The target is a UBC core domain-containing protein from sordariomyceta.

Target sequence: MTKHLQRRLLRDITELQQEPYPSVSLHTRDDDLRRACLVLRPEGWMPMHTTVIFVDRYPLVAPQIMMNTVVNHPNVIGSYICASVLNTFEGYTPSYTLKGIAIQMLSFFNS

Starting nanobody, numbered sequentially like the target: DVQLVESGGGLVQPGGSLRLSCAASESISRIFFMAWYRQGPGEQRELVAVIIREGITWYADSVKGRFTISRDNAKNMVYLLMSNLRPEDTAVYYCNRLRRDPWGQGTQVTVSS

Co-folded model of the target and the binder:
């Protein structure tokens, strides 16, 4: 893992820790910077537990976010979340931080 | 289960310096995040500084340039060197593995004007 990726991940993670957003929480692992548990609490839904994986080309490439909660939604197929903000070639932009992505995902489920 | 014990707090004059220590009950060499938080009277606990295993650091804007976090994996210690202290730095300081329960007792730092 490059130093640039480590600095970006540290910035993304500390942003959520320092400036918590309502209905979003992040839980890090002791031994792995690339994985975290992101809990989303969109209004009208049970809490959604997701796994975030920061791939090597992050932030040029969107992180992988997998659903661990059973969610009945047309755009959630098992663990796969079909959302444009998670697609590098559609709605994702490298200017999003993890907090920014989480906010877009809350909007996705509230729509 | 890693127990973290904070120490080194005390009463200090504005502009002074203080070094806080955090002793871990187990090896911290595999623990990626080590952090200092603080909580002033009637306030929520806030993140002050983070150091990762590879030594990269992050600081809150309110302490950047004045505080230095470090870790000594061989001694299972994390430190917070605080310089140019101000009354607004008065708080209970906590060491943690990035907002993990349980929290330690903390160590009180009081900056008296």
């Amino acid at each position: 893992m490059t130093k640039h990726l480590q600095r970006r991940l540290l910035r993304d993670i500390t942003e959520l820790q320092q400036e918590p957003y309502p209905s979003v929480s992040l839980h890090t692992r002791d031994d792995d910077l690339r994985r975290a548990c992101l809990v989303l609490r969109p209004e009208g839904w049970m809490p959604m537990h997701t796994t975030v994986i920061f791939v090597d080309r992050y932030p040029l490439v969107a992180p992988q976010i997998m659903m661990n909660t059973v969610v009945n939604h047309p755009n959630v197929i098992g663990s796969y979340i079909c959302a444009s903000v998670l697609n590098t070639f559609e709605g994702y932009t490298p200017s999003y931080t993890l907090k920014g992505i989480a906010i877009q995902m809350l909007s996705f489920f509230n729509s | 289960d890693v127990q973290l014990v904070e120490s080194g707090g005390g009463l200090v004059q504005p502009g002074g310096s203080l070094r806080l220590s955090c002793a871990a009950s187990e090896s911290i060499s595999r623990i990626f995040f080590m952090a200092w938080y603080r909580q002033g009277p009637g306030e929520q606990r806030e993140l002050v500084a983070v150091i990762i295993r590879e030594g990269i650091t992050w600081y809150a804007d309110s302490v950047k340039g004045r505080f230095t976090i470090s870790r000594d994996n061989a001694k299972n210690m994390v430190y917070l060197l605080m310089s140019n202290l101000r009354p607004e730095d008065t708080a209970v300081y906590y060491c943690n593995r990035l907002r993990r329960d349980p929290w330690g007792q903390g160590t009180q730092v009081t900056v008296s004007s």

The structures and binding effects described here are plausible, but all are computed and none is measured.

The variant that changes binder isoleucine 56 to tryptophan probably binds far less strongly than its parent, the starting design. Ile56, in CDR2, rests against target Gln6 and Arg7 on a helix. With tryptophan, the binder cannot be placed reliably, so there are no new contacts to compare. The large indole may not fit beside the helix, and the substitution is dropped.

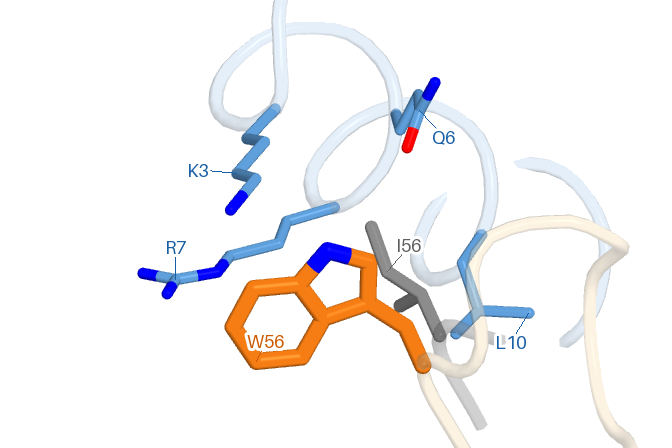
Isoleucine 56 to tryptophan, with the old side chain in gray, the new one in orange, and target Lys3, Gln6, Arg7 and Leu10 in blue. In every panel, a dashed line is a polar contact in that particular model; the text follows the consensus of the predictions, so the two can differ.

Isoleucine 52 to threonine versus the parent: the predicted advantage goes to the variant. In CDR2, Ile52 lies against target Gln6 and Leu10. Threonine keeps the Leu10 contact and hydrogen-bonds to Gln6, so its methyl and hydroxyl groups plausibly suit a spot between a hydrocarbon side chain and an amide. Binder Phe32 also reaches Gln6, while binder Phe33 and Val50 lose contact with target Thr28 and Thr14, respectively. This variant becomes the parent.

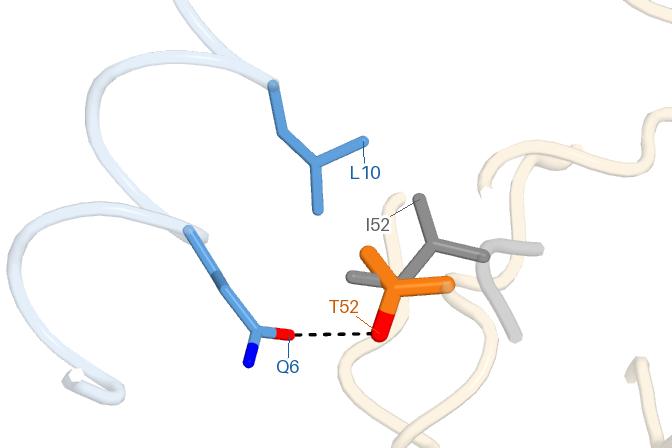
Isoleucine 52 to threonine, beside target Gln6 and Leu10.

For isoleucine 31 to leucine together with isoleucine 56 to leucine, predicted binding moves in neither direction. Position 31, in CDR1, touches target Asp30 with either isomer. Leu56 keeps target Gln6 and Arg7 but loses Lys3 and Leu10, which Ile56 reaches in this parent, and binder Arg30 gains a salt bridge to target Asp30. Similar aliphatic side chains seem acceptable, though gains and losses may cancel. The parent stays.

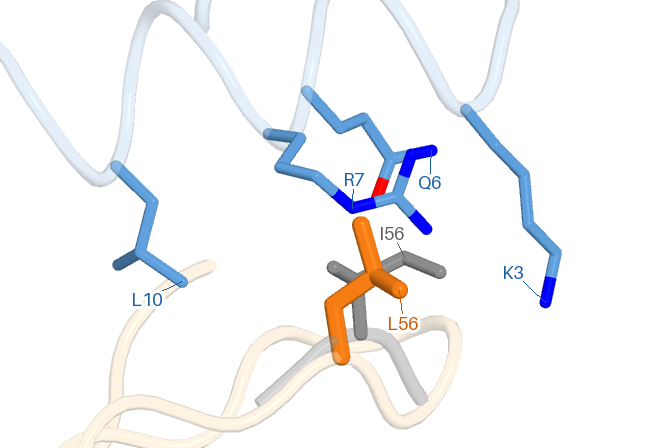
Isoleucine 56 to leucine, with target Lys3, Gln6, Arg7 and Leu10.

On leucine 98 to alanine, the computed call for binding is unfavorable. Leu98, in CDR3, makes a hydrophobic contact with target Ile13, whereas alanine only grazes target Gln17 and Thr28. Gln17 also loses its contact with binder Leu47 and its hydrogen bond to binder Arg99. A methyl group is probably too short to cover Ile13, and leucine is retained.

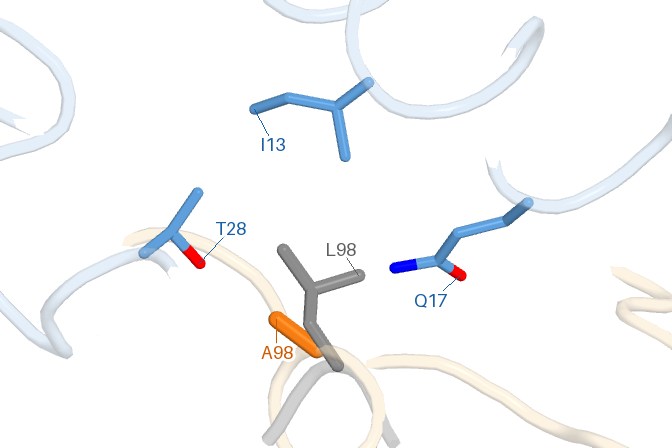
Leucine 98 to alanine, with target Ile13, Gln17 and Thr28.

In the leucine 98 to phenylalanine variant, recognition of the target is predicted to be poorer. The ring keeps target Ile13 and adds Thr14 and Gln17. However, binder Leu47 leaves Gln17, binder Arg99 trades its hydrogen bond there for simple contact, and binder Thr52 leaves target Leu10. The extra bulk may shift the surrounding interface enough to outweigh the added contacts, and Leu98 remains.

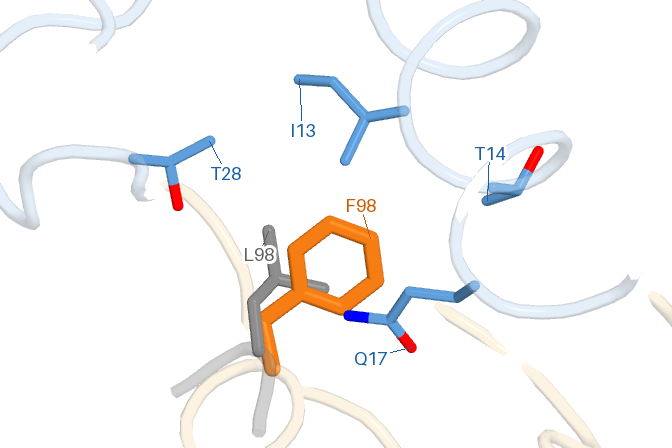
Leucine 98 to phenylalanine, with target Ile13, Thr14, Gln17 and Thr28.

The phenylalanine 32 to histidine variant probably binds about as strongly as the parent. This CDR1 residue keeps its backbone hydrogen bond with the backbone of target Asp30 and its contact with target Leu33, giving up only Gln6. A backbone bond needs no particular side chain, and the smaller, more polar ring appears sufficient against Leu33. The substitution is not carried forward.

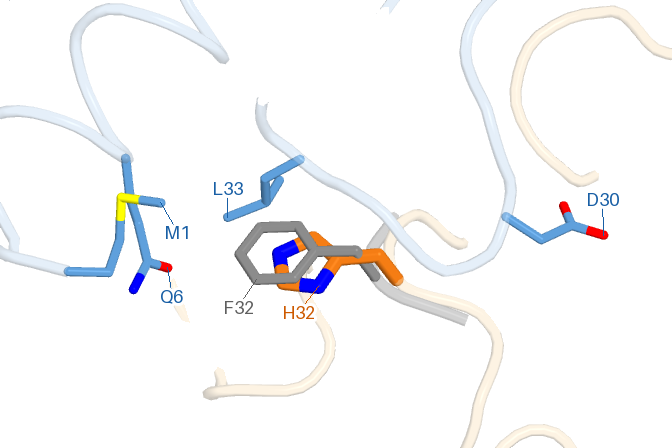
Phenylalanine 32 to histidine, with target Met1, Gln6, Asp30 and Leu33.

Isoleucine 28 to leucine versus the parent is a tie in predicted binding. Neither side chain makes a lasting contact with the target from this CDR1 position, which fits the lack of effect. The parent keeps its isoleucine.

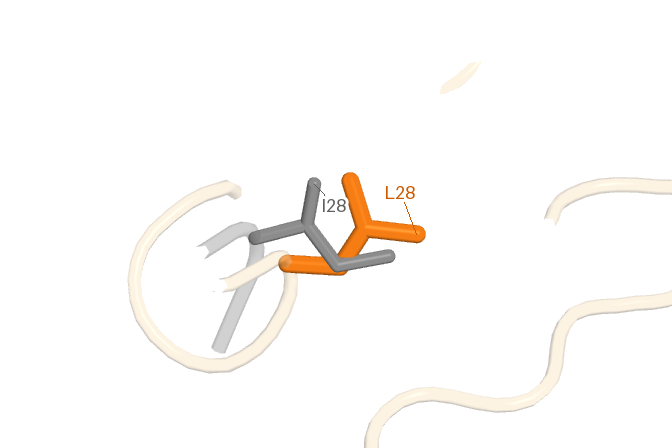
Isoleucine 28 to leucine, with no target residue near enough to draw.

With arginine 30 to tyrosine and arginine 99 to lysine, the expected trend in binding is flat. In CDR1, binder Arg30 only brushes target Asp30 and Asp31, while tyrosine settles against Asp31. In CDR3, lysine keeps the positive charge and still touches target Gln17, but lacks the hydrogen bond that Arg99 makes. Either both effects are minor or they offset each other, and neither substitution is kept.

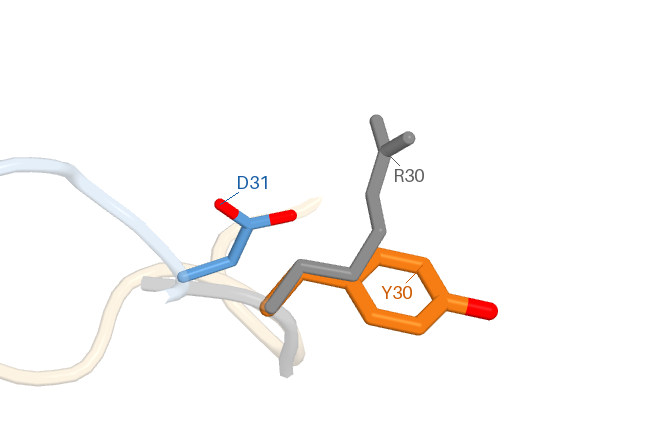
Arginine 30 to tyrosine, beside target Asp31.

Phenylalanine 33 to leucine with tryptophan 58 to methionine receives a neutral call for predicted binding. In CDR1, the new leucine holds target Leu10 and Leu33 but loses Ile13. In CDR2, methionine still covers target Leu10 and Thr14, without the Gln18 contact or the hydrogen bond to Thr14. Elsewhere, binder Phe32 reaches target Met1, binder Leu47 moves from Gln17 to Gln18, and Gln17 gains binder Leu98 while losing its bond to binder Arg99. This repacking may compensate for the smaller hydrophobic side chains. The parent is unchanged.

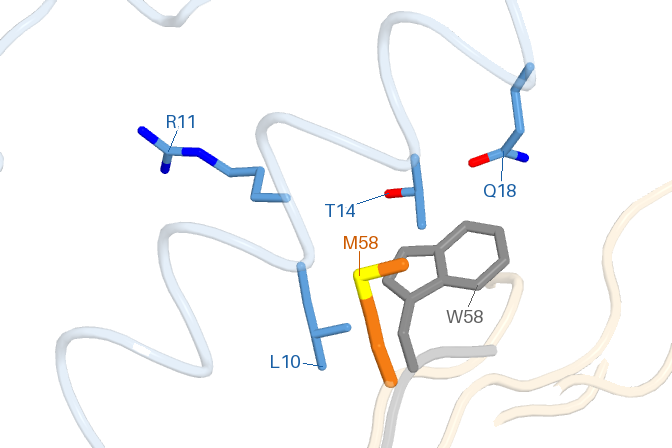
Tryptophan 58 to methionine, with target Leu10, Arg11, Thr14 and Gln18.

In the variant combining phenylalanine 32 to arginine and arginine 100 to serine, modelled recognition is far poorer. Arg32 touches target Asp30 and Leu33 but lacks the backbone hydrogen bond, and Ser100, in CDR3, gives up a salt bridge to Asp30 with nothing in its place. Binder Thr52 and Glu54 lose their hydrogen bonds to target Gln6, and Thr52 leaves Leu10, although binder Leu98 gains contact and a backbone bond with target Gln17. Weaker anchoring at both Asp30 and Gln6 is a likely cause, but the two substitutions cannot be separated. Both are discarded.

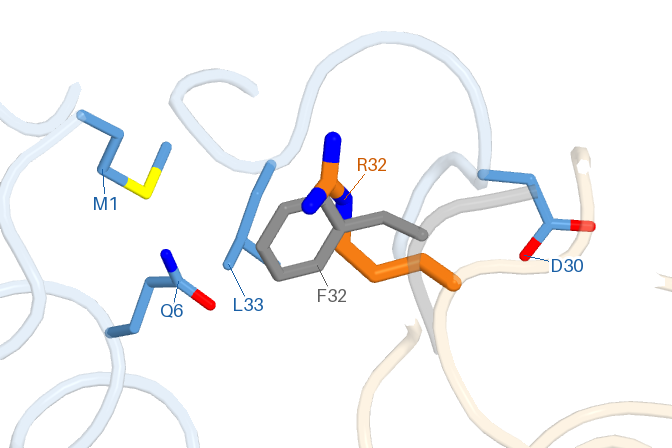
Phenylalanine 32 to arginine, with target Met1, Gln6, Asp30 and Leu33.

The arginine 99 to tyrosine variant probably matches the parent in binding strength. Arginine hydrogen-bonds to target Gln17, whereas tyrosine hardly reaches it. As with the lysine variant, this suggests that the bond contributes little in this parent. Arg99 stays.

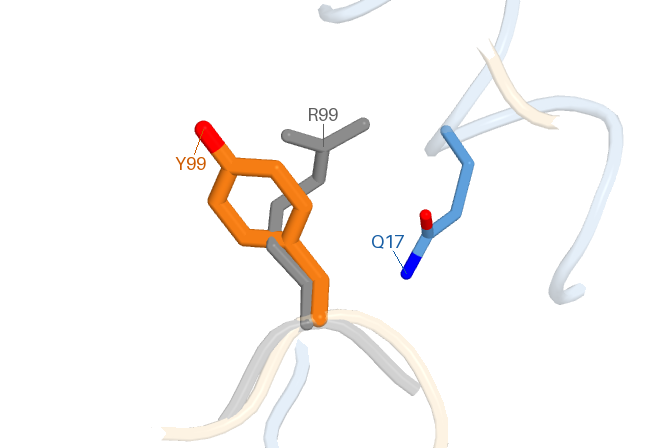
Arginine 99 to tyrosine, beside target Gln17.

Tryptophan 58 to tyrosine versus the parent: predicted binding favors the parent, which is kept. Tyrosine still lies over target Leu10 and Thr14, but its hydrogen bond goes to Gln18 instead of Thr14. The earlier methionine variant also has a smaller side chain and no bond to Thr14, yet shows no net penalty alongside its second substitution. These contacts alone therefore do not explain the decline.

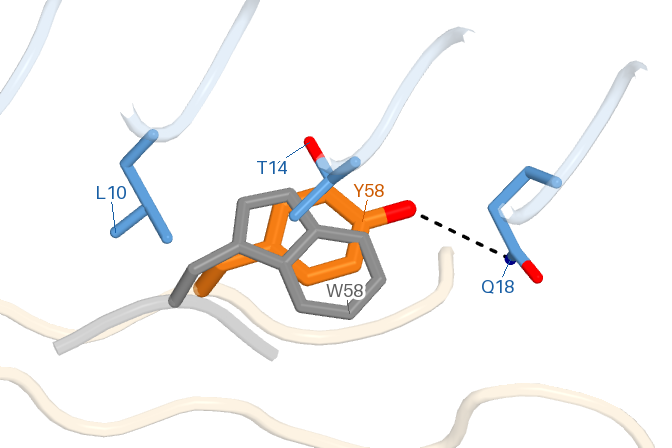
Tryptophan 58 to tyrosine, with target Leu10, Thr14 and Gln18.

For phenylalanine 32 to tyrosine plus isoleucine 56 to threonine, the direction of predicted binding is downward. Tyr32 keeps the contacts of phenylalanine and adds a hydrogen bond to target Gln6. Thr56 also bonds to Gln6, but gives up isoleucine's packing against target Lys3, Gln6, Arg7 and Leu10. Gln6 already has binder Thr52 and Glu54 as partners, so more hydroxyl groups may not repay the lost nonpolar contact. Neither substitution is tested alone, and neither is adopted.

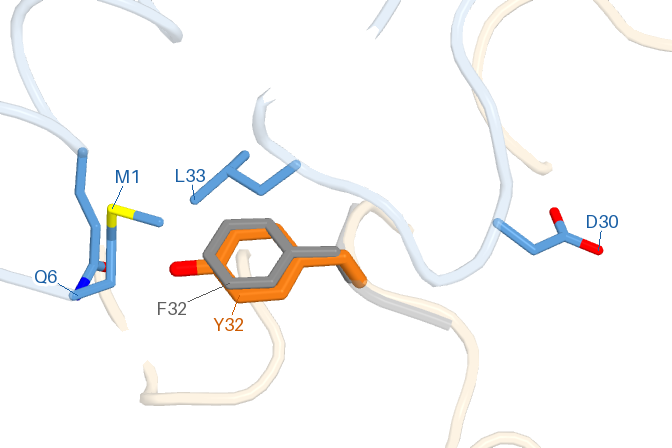
Phenylalanine 32 to tyrosine, with target Met1, Gln6, Asp30 and Leu33.

On glutamate 54 to aspartate with arginine 97 to serine, the computed call for binding is favorable. In CDR2, the shorter Asp54 keeps the hydrogen bond to target Gln6 and also nestles against it. In CDR3, Ser97 replaces a salt bridge to target Asp30 with a hydrogen bond. Binder Arg99 leaves target Gln17 to form a salt bridge with Asp30, and binder Arg100 loses its own bridge there. Gln17 gains a backbone hydrogen bond from binder Leu98 and loses contact with binder Leu47. The small serine may make room for a better arrangement around Asp30, but the credit belongs to the pair. This variant becomes the parent.

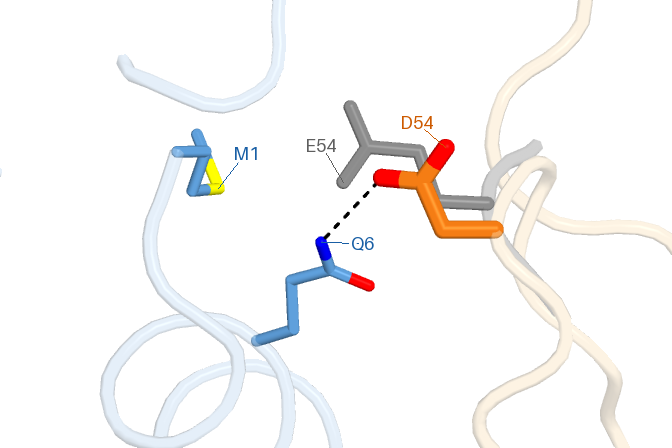
Glutamate 54 to aspartate, beside target Met1 and Gln6.

In the aspartate 101 to glycine variant, recognition of the target is expected to be better. Neither residue touches the target consistently from this CDR3 position, so the contacts offer no explanation. Glycine might let the loop adopt a more suitable shape, or removing a negative charge might help a loop that faces target Asp30. The substitution is carried forward into the parent.

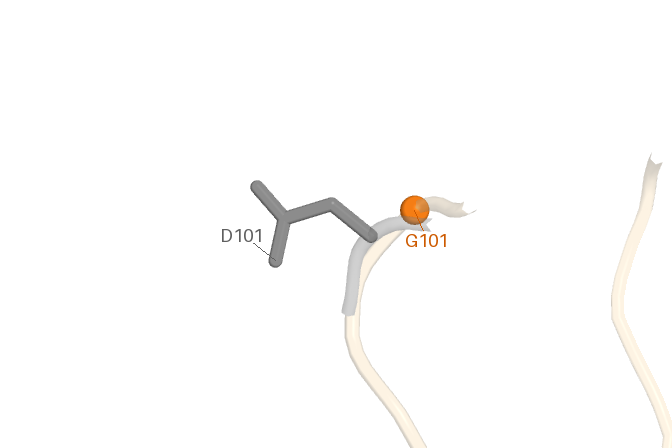
Aspartate 101 to glycine, with no target residue within drawing range.

The isoleucine 31 to histidine variant probably binds much less strongly. Histidine hydrogen-bonds to target Asp30 where isoleucine simply leans on it, while binder Trp58 loses target Leu10 and binder Arg99 loses target Thr28. Since leucine is tolerated here in an earlier double variant, an aliphatic side chain may help seat CDR1 in a way that a polar ring cannot. Ile31 is retained.

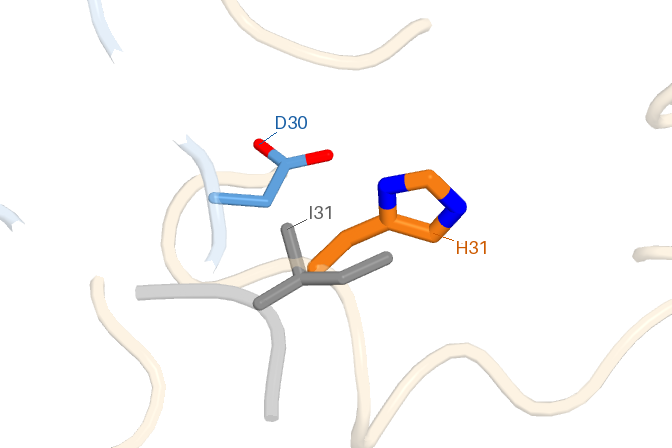
Isoleucine 31 to histidine, beside target Asp30.

Leucine 98 to valine versus the parent comes out even in modelled binding. Valine preserves both the contact with target Ile13 and the backbone hydrogen bond to target Gln17. Taken with alanine and phenylalanine in an earlier parent, this suggests a preference for a medium-sized, branched hydrophobic side chain. The parent keeps leucine.

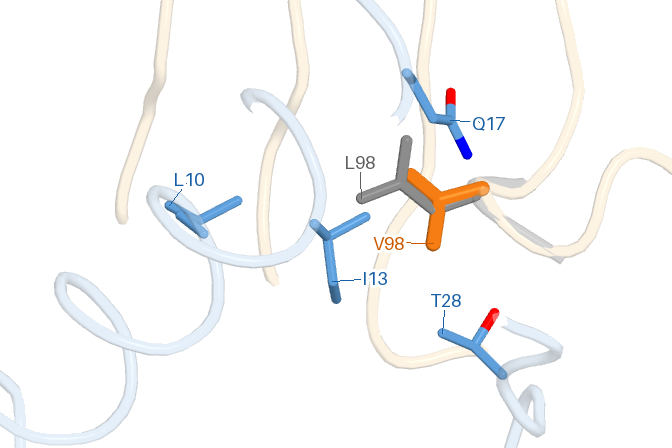
Leucine 98 to valine, with target Leu10, Ile13, Gln17 and Thr28.

For threonine 57 to leucine, predicted binding shows no clear shift. Although this CDR2 position lies between binder Ile56 and Trp58, either residue only skims target Leu10. The added hydrophobic surface apparently has little to cover, and the substitution is left out.

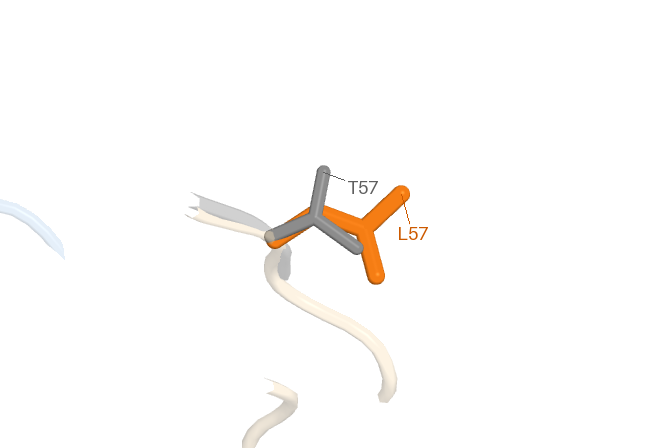
Threonine 57 to leucine, with no target residue close enough to show.

On arginine 99 to aspartate, the call for predicted binding is strongly unfavorable. In this parent, Arg99 lies against target Thr28 and Asp30 and forms a salt bridge with the latter. Aspartate keeps the Thr28 contact and hydrogen-bonds to Thr28 and the Asp30 backbone, but brings two negative charges together. Binder Trp58 also loses target Leu10. Replacing attraction with repulsion probably outweighs the new bonds. The earlier tolerance of lysine and tyrosine comes from a parent in which position 99 faces Gln17 instead. Arginine stays.

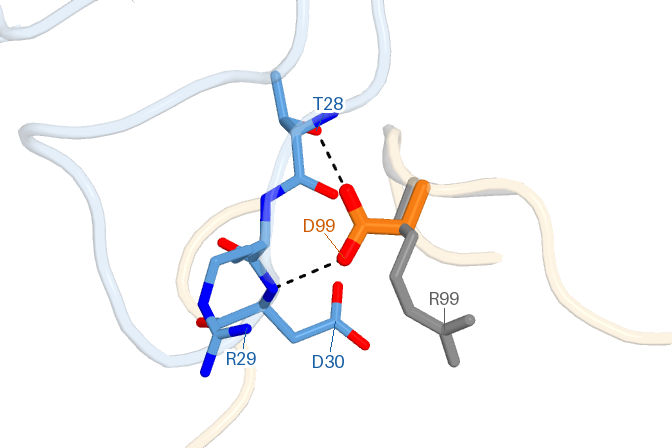
Arginine 99 to aspartate, with target Thr28, Arg29 and Asp30.

The best design overall carries isoleucine 52 to threonine, glutamate 54 to aspartate, arginine 97 to serine and aspartate 101 to glycine. It is predicted to bind far better than the starting nanobody, and its interface is modelled with confidence.

Final sequence: DVQLVESGGGLVQPGGSLRLSCAASESISRIFFMAWYRQGPGEQRELVAVITRDGITWYADSVKGRFTISRDNAKNMVYLLMSNLRPEDTAVYYCNSLRRGPWGQGTQVTVSS

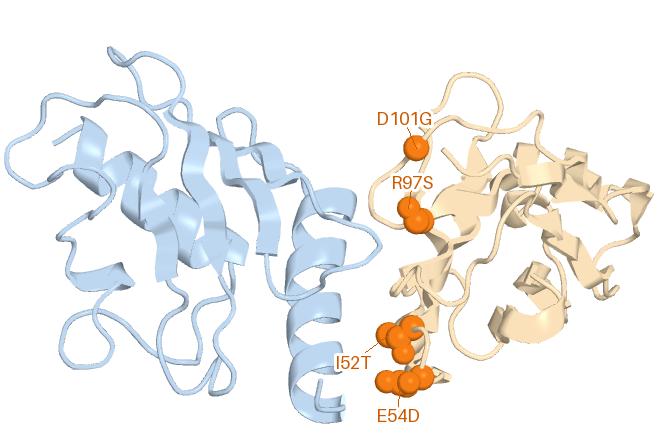
The whole final complex, with the target in pale blue, the binder in pale orange and the side chains that differ from the start as orange spheres.

The predictions favor a binder that covers the target's helical face at Leu10, Ile13 and Thr14 with hydrophobic side chains, here Phe33, Leu47, Val50, Trp58 and Leu98. Size appears to matter: binder position 98 does best with leucine or valine, and positions 31 and 56 with isoleucine or leucine. At position 58, tryptophan is preferred to tyrosine.

Around that patch, the favored design gives target Gln6 short hydrogen-bonding partners in Thr52 and Asp54, and meets target Gln17 with framework Tyr37 and the Leu98 backbone. Target Asp30 is held by the binder's Phe32 backbone, Ser97 and positively charged Arg99, while phenylalanine or histidine at position 32 covers target Leu33. Glycine is favored at binder position 101, outside the direct contacts.

The predictions argue against tryptophan at binder position 56, alanine or phenylalanine at 98, histidine at 31 and a negative charge facing target Asp30. They also disfavor variants that weaken the anchors at Asp30 and Gln6 together, and they show that an added hydrogen bond need not make up for disturbed packing.